The target was a GntR family transcriptional regulator from Alteromonadales, possibly just one domain of it. The site was mostly helical, with acidic side chains close to hydrophobic patches and a short loop.

Target sequence: MSDAENLLLEKRLRVFLDKDHALRDIIGYLCQNYNVGDKIPSERDLDIEVGYSRTKVREALIRLDCFGYIDISHGKANRLLKSFKAVLE

The starting binder was a nanobody (VHH): EVQLVESGGGTVQPGGSLRLSCEVSGTDISNKVMGWDRQAPGKQRELVATITGRSRAKYADSVKGRFAISRDKDKNTVYLEMNNLKPEDTAVYYCDVWTWWSLLLGKPLSWGQGTQVTVSS

The two are predicted to dock like this:
């Protein structure tokens, strides 16, 4: 919740971006097509859009949920919670 | 190695039509974002149209309603149908291949040599 904690989370996310092409492309897709507060596509629809396996998409979404960028909801659409602007600089 | 070869450019009168083709080798376009850029002399390169793996198209406002992007997965080819052409559409048109990440960064993975489109009386 503090600014320092947010900066640490952003640094940790950047480390994953260096190695994880699926995570990169999911972030790129979300930035290009959605705004904060929007419902985003399901895992099934995302794997078609970004061209990665369901497993790779799920791992990326769980990571984004853990870092607070999306809200994964059971029985409802996932939702974009915050901007990636600070991570992208 | 990804290669893109554009064709179909030429000179037409205002109101005319052209169909550009882009043959792609070295990658499967089925799961890429394919695009057409253009650059007029002295102007910045402008992304004109994109088409996603689900065949959803997006267009710049300046061409919406006049241009149509499409693809043929079997031929690994992307098309740009340009109708009601105007002098301001005069440019070199480039086919390009993007990932979603590269779109965010503003630099395509690869692009072709371009094809000239000239709209003049």

All structures and binding effects here came from computation, and none was measured in a lab. Numbering runs sequentially along each chain, without an antibody scheme. Each mutant was built on the template, meaning the best design up to that point.

At the outset, the binder's CDR3 lay against the target stretch from Arg24 to Asn33 and reached target Leu88. From CDR2, Arg54 and Arg56 formed salt bridges with target Glu49, and Lys58 hydrogen-bonded to target Asn33.

The S55G+W100F mutant was predicted to associate far less readily than the template. In CDR3, Trp100 had rested on target Asp25, Gly28, Tyr29, Gln32, Asn33 and Val50, with hydrogen bonds from its backbone to Asp25 and to the backbone of Glu49. Ser55 in CDR2 had no stable contact. Phenylalanine shrinks the ring and glycine loosens a loop, but no reliable pose emerged to show which mattered.

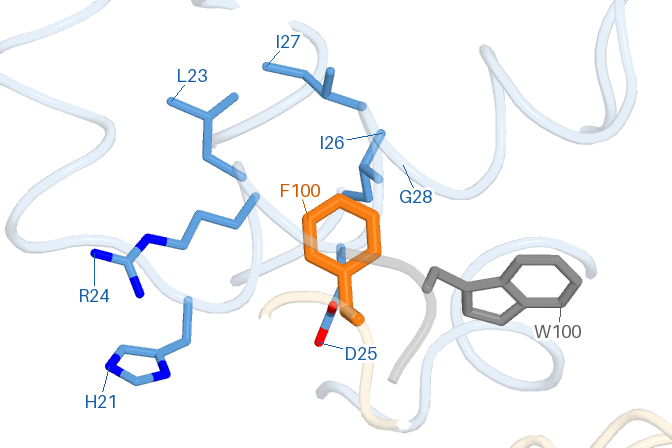
W100F overlaid on the earlier pose near target Arg24, Asp25 and Gly28, with the old side chain gray, the new one orange and target residues blue. These views use one predicted model apiece and draw its polar contacts as dashes; the description keeps to bonds found in a majority of the models.

T99S+L103I, put simply, made the binder stick less tightly in the prediction. Both CDR3 positions kept their partners: Ser99 hydrogen-bonded to target Asp25 as threonine had, and Ile103 replaced leucine against target Gln32. However, binder Lys58 and Trp100 both lost touch with target Asn33, suggesting that these conservative substitutions slightly shifted the fit.

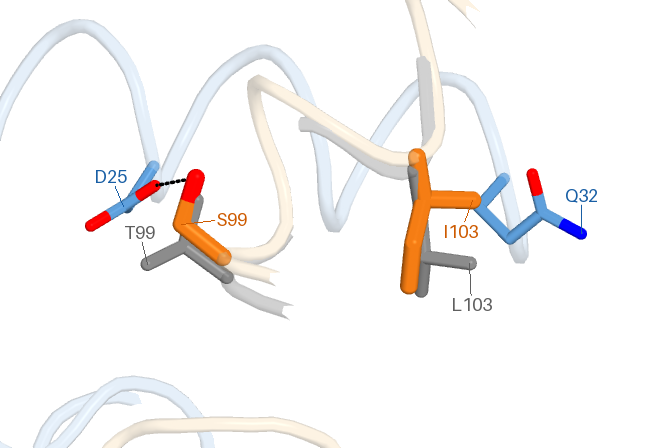
T99S+L103I with target Asp25 and Gln32.

Per the model, T52K+W100I probably lowered affinity sharply, leaving no dependable pose. Thr52 in CDR2 had only grazed target Glu49. A lysine there might suit the acid, but isoleucine at 100 lacks the flat ring that had covered target Gly28 and Tyr29. The two effects could not be separated.

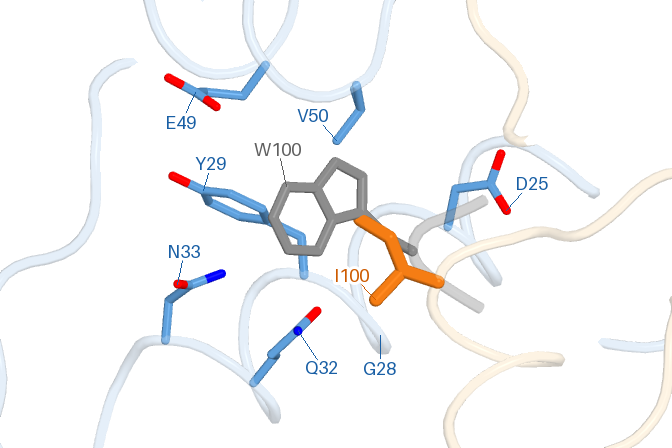
W100I with target Asp25, Gly28, Tyr29 and Val50.

The R54K+R56Q mutant was expected to associate much less readily and could not be placed with confidence. Both CDR2 arginines had paired with target Glu49, while Arg54 also bridged to Asp45 and leaned on Ile48 and Glu49. Lysine keeps the charge at 54, but glutamine removes it at 56, so losing that salt bridge was one plausible cause.

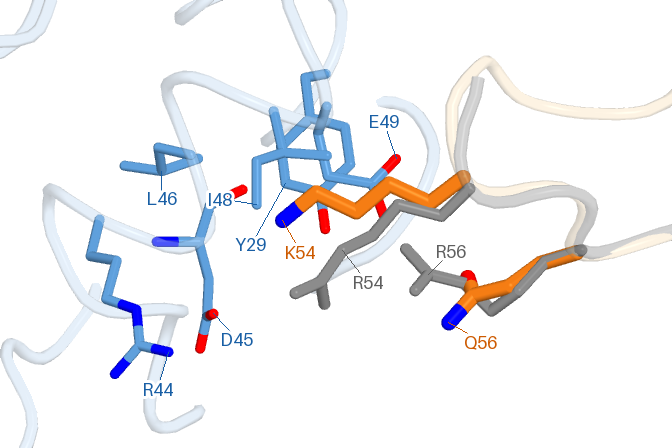
R54K+R56Q overlaid on the earlier pose near target Asp45, Ile48 and Glu49.

D28T+W100F+L103I made the modelled binder stick far less tightly, with no convincing pose. Asp28 in CDR1 had no lasting contact, whereas Trp100 and Leu103 had both touched target Gln32. Reshaping two neighbors on the same helix may have been too disruptive, though no single substitution could be blamed.

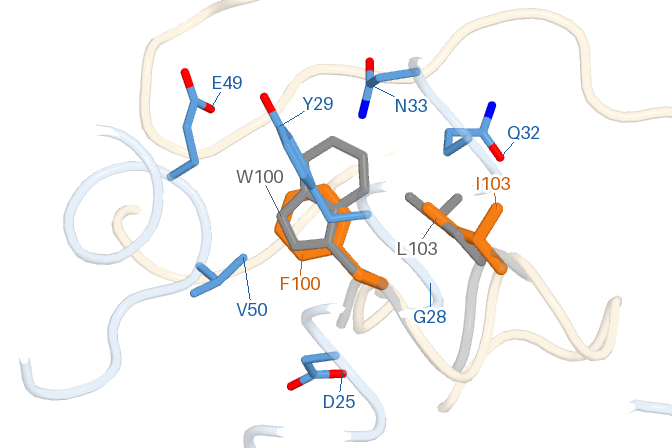
W100F+L103I with target Gly28, Tyr29, Gln32 and Val50.

R54Y probably cut affinity severely, according to the model, and the pose became uncertain. Tyrosine could not reproduce the arginine's salt bridges to target Asp45 and Glu49. Either the missing charge or a rigid ring crowding target Ile48 and Glu49 could have been responsible.

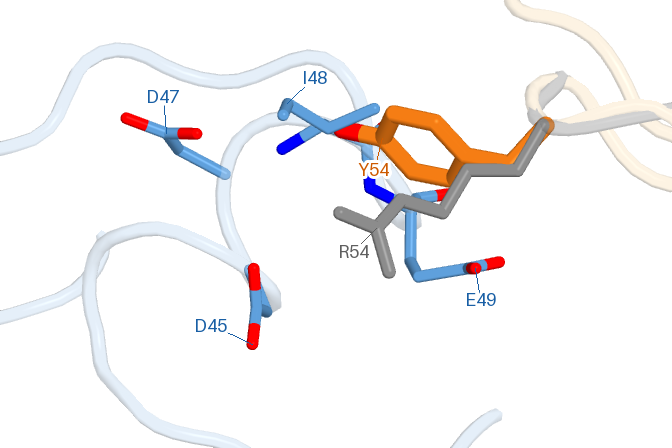
R54Y overlaid on the earlier pose near target Asp45, Ile48 and Glu49.

The L104Y mutant was predicted to associate about as readily as the template, which stayed in place. Leu104 in CDR3 had touched target Gly28, Cys31 and Leu88. Tyrosine kept Cys31 and Leu88 but left Gly28, and binder Trp101 lost target Ile27. The position apparently had room for a ring but gained nothing from it.

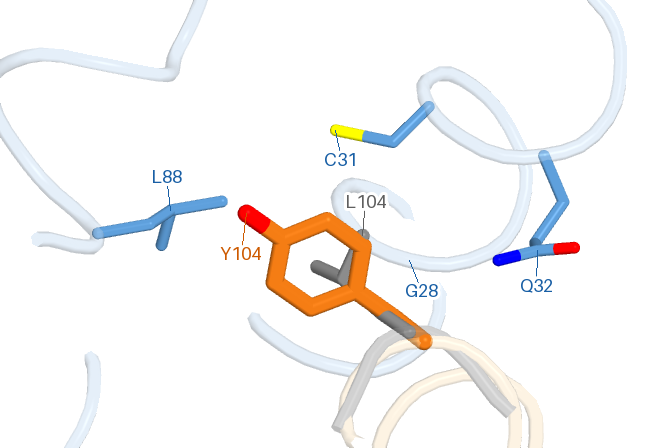
L104Y with target Gly28, Cys31 and Leu88.

S30T+N31T+L104A tightened predicted binding and became the new template. Neither CDR1 threonine made a steady contact, although Asn31 had brushed target Gly51. Ala104 gave up target Gly28 and Cys31 but held Leu88, which binder Leu105 now reached too. Meanwhile, binder Arg54 lost its bridge to target Asp45, and Trp100 lost target Asn33. A smaller residue at 104 may have let CDR3 settle differently, but the credit belonged to the set.

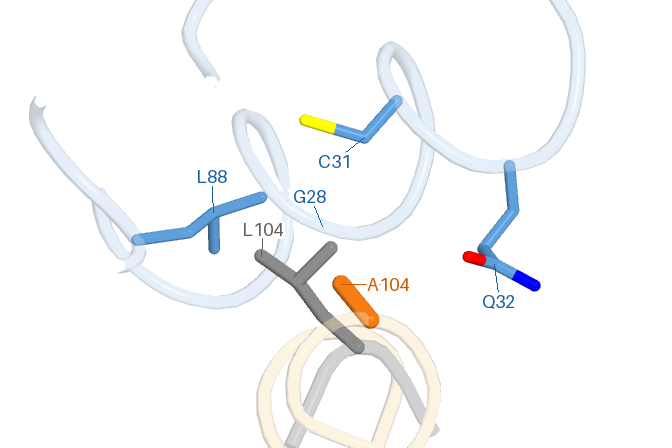
L104A with target Gly28, Cys31 and Leu88.

In the model, L103F+A104I probably lowered affinity. Phe103 sat against target Gln32 as leucine had, and Ile104 recovered target Gly28 and Cys31 while keeping Leu88. Binder Thr31 met target Gly51 and Arg54 regained target Asp45, but Leu105 came off target Leu88. The added contacts did not pay, perhaps because they came at the cost of that hydrophobic packing.

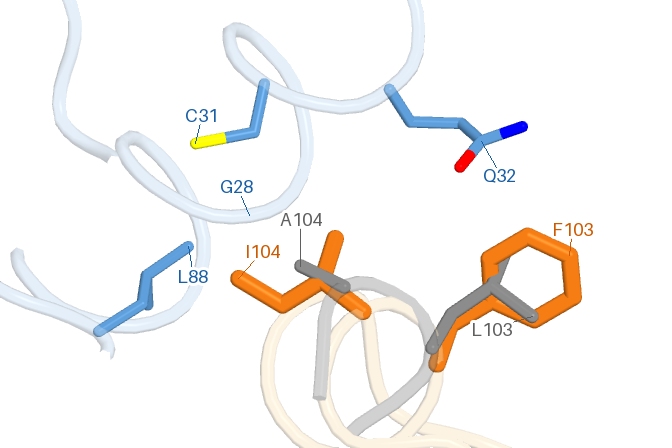
L103F+A104I with target Gly28, Cys31, Gln32 and Leu88.

The W100T mutant was computed to associate far less readily. Threonine still touched target Gly28 and Tyr29 and hydrogen-bonded to the backbone of Asp25. It lost tryptophan's packing against Asp25, Gln32 and Val50, along with the bond to the Glu49 backbone. As a lone substitution, it suggested that a small polar side chain could not span this surface.

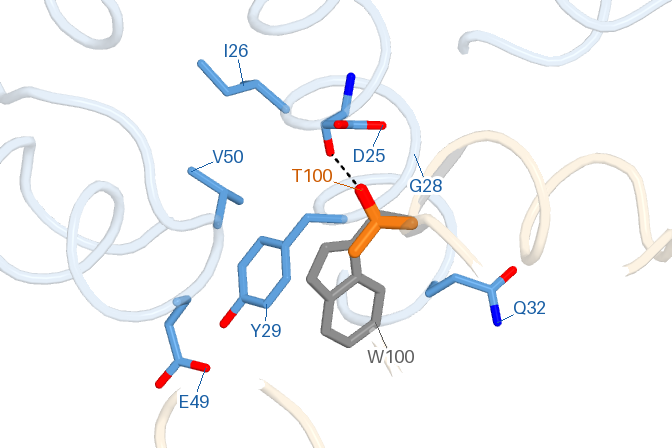
W100T with target Asp25, Gly28, Tyr29 and Val50.

R54Y+W100I+L103Y left the binder sticking much less tightly in the prediction, without a trustworthy pose. It removed Arg54's salt bridge to target Glu49 and Trp100's ring over target Gly28 and Tyr29, and enlarged the residue facing target Gln32. R54Y had already fared badly alone, so little could be concluded about Tyr103.

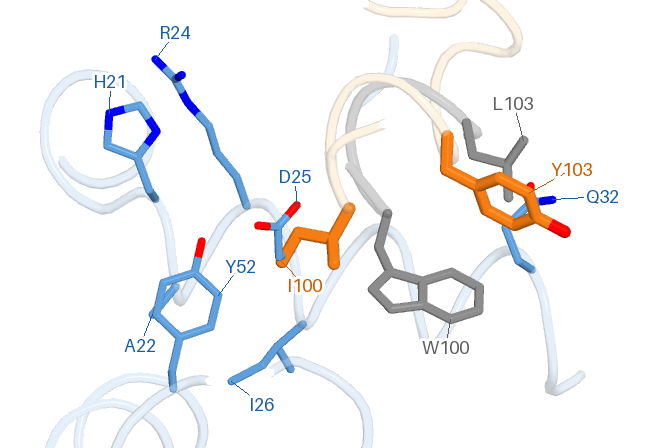
R54Y+W100I+L103Y, shown at positions 100 and 103, overlaid on the earlier pose near target Asp25 and Gln32.

Per the model, R54A probably boosted affinity, and it was carried into the template. Alanine gave up the salt bridge to target Glu49 yet still nestled against Ile48 and Glu49, and binder Arg56 now packed on Glu49 as well. The charge at 54 was therefore dispensable in this background. That made bulk the likelier problem with tyrosine, and hinted that R54K+R56Q had suffered from losing Arg56.

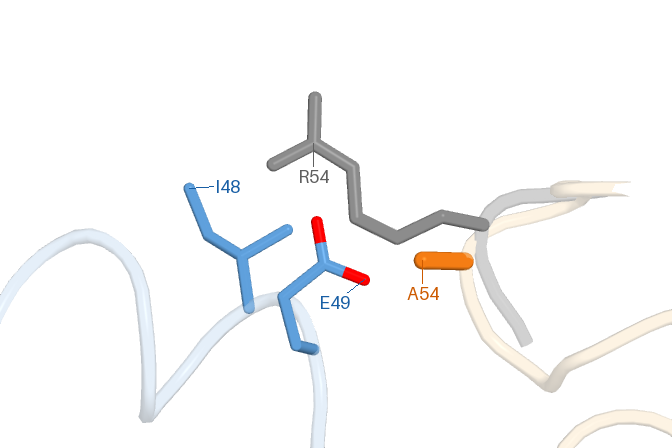
R54A with target Ile48 and Glu49.

The W100Y mutant was predicted to associate less readily. Tyrosine kept the backbone hydrogen bond to target Asp25 and the packing on Asp25, Gly28, Tyr29 and Val50, but lost Gln32. It also bonded to the backbone of target Glu49, while binder Ala54 lost contact with that residue. Accommodating the hydroxyl may have nudged CDR2 out of its best position.

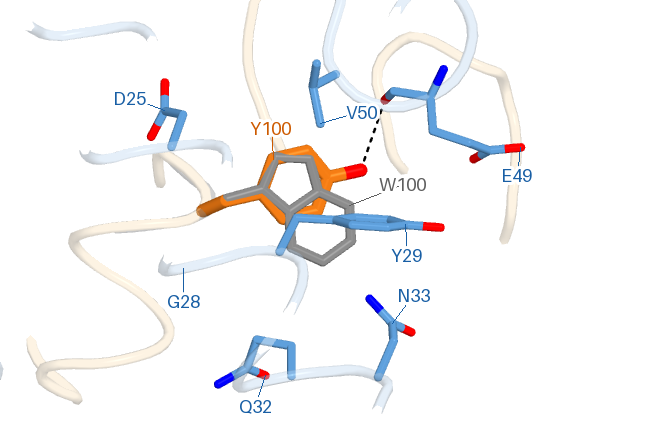
W100Y with target Gly28, Tyr29, Gln32 and Glu49.

W101V+L105F, put simply, made the modelled binder stick far less tightly, and no clear pose remained. In CDR3, Trp101 had spread across target Leu17, Arg24, Ile27 and Leu88, with its backbone bonded to Asp25, and Leu105 had shared Leu88. Valine seemed too small to cover that largely hydrophobic patch, although phenylalanine at 105 could also have interfered.

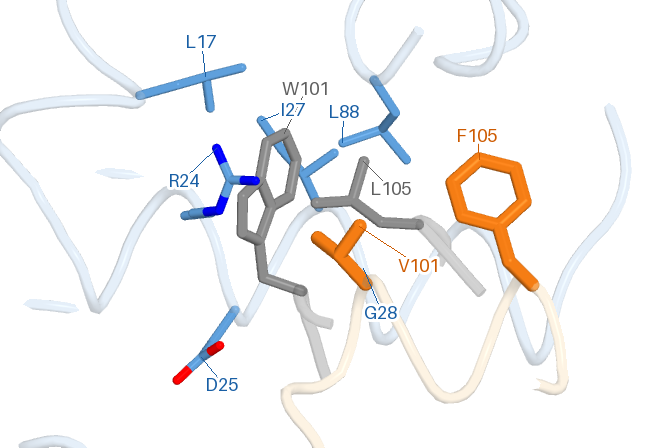
W101V+L105F with target Leu17, Arg24, Ile27 and Leu88.

According to the model, I29L+W100F probably raised affinity, and it became the template. Position 29 in CDR1 made no stable contact before or after. Phe100 lost target Gln32 but kept the backbone bond to Asp25 and the packing on Asp25, Gly28, Tyr29 and Val50. Binder Thr30 and Thr31 now lay against target Gly51, with Thr31 also reaching Tyr52, so Leu29 may have reshaped CDR1. W100F had appeared in two very poor mutants earlier, so its effect seemed to depend on the accompanying residues.

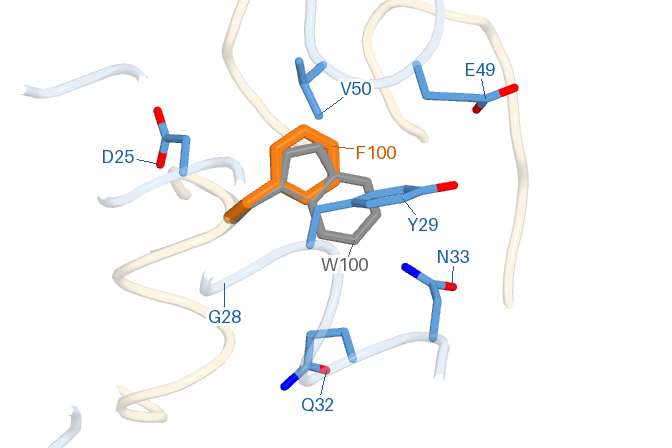
W100F with target Asp25, Gly28, Tyr29 and Val50.

The T30I+T99G+L105V mutant was expected to associate far less readily and had no reliable pose. Isoleucine enlarged the residue facing target Gly51, glycine removed the hydroxyl available to target Asp25, and valine shortened the side chain reaching target Leu88. Any of these could have contributed.

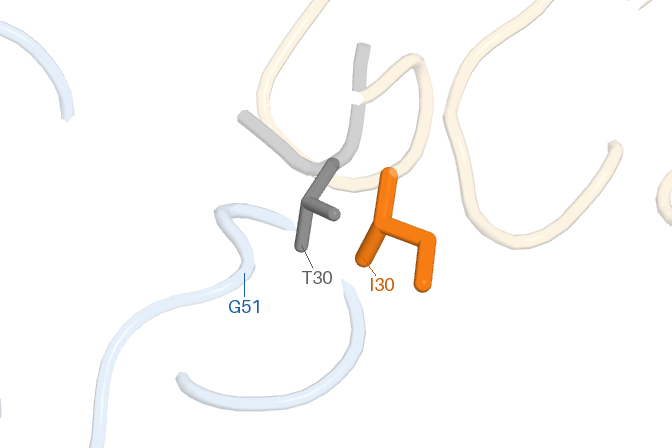
T30I with target Gly51.

The best design overall was the start plus I29L+S30T+N31T+R54A+W100F+L104A. It was predicted to bind far better than the starting nanobody, with a confidently modelled interface.

Final sequence: EVQLVESGGGTVQPGGSLRLSCEVSGTDLTTKVMGWDRQAPGKQRELVATITGASRAKYADSVKGRFAISRDKDKNTVYLEMNNLKPEDTAVYYCDVWTFWSLALGKPLSWGQGTQVTVSS

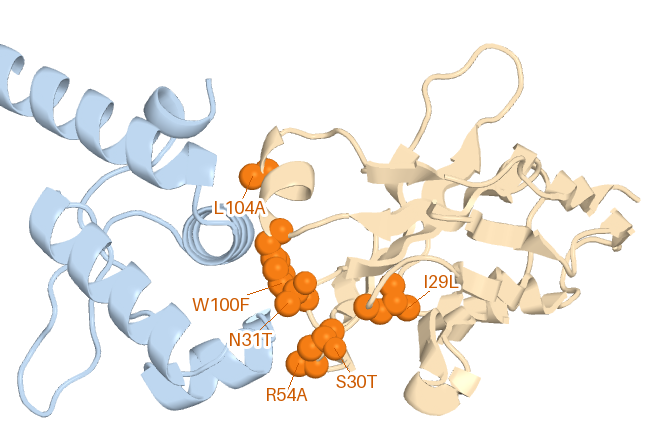
The final complex, with the target pale blue, the binder pale orange and side chains that differ from the start as orange spheres.

For this target, the predictions favored an interface built around two aromatic CDR3 residues, both with backbone hydrogen bonds to target Asp25. Binder position 100 needed a ring over target Gly28, Tyr29 and Val50, with phenylalanine or tryptophan preferred according to context. Trp101 covered target Leu17, Arg24, Ile27 and Leu88. Around them, the best design used Thr99 to bond to target Asp25, Leu103 against target Gln32, and Ala104 with Leu105 against target Leu88.

In CDR2, the predictions favored a small residue at 54 beside target Ile48, with Arg56 supplying the charge for target Glu49 and Lys58 bonding to target Asn33 and the Gln32 backbone. In CDR1, threonines at 30 and 31 met the target's Gly51–Tyr52 loop once I29L+W100F was in place.

The clearest things to avoid, each tested alone, were tyrosine at 54 and threonine or, less severely, tyrosine at 100. Isoleucine at 100, valine at 101, replacing Leu103 and losing Arg56 or Thr99 also went with weaker predicted binding, but only in combinations, so those warnings were less certain.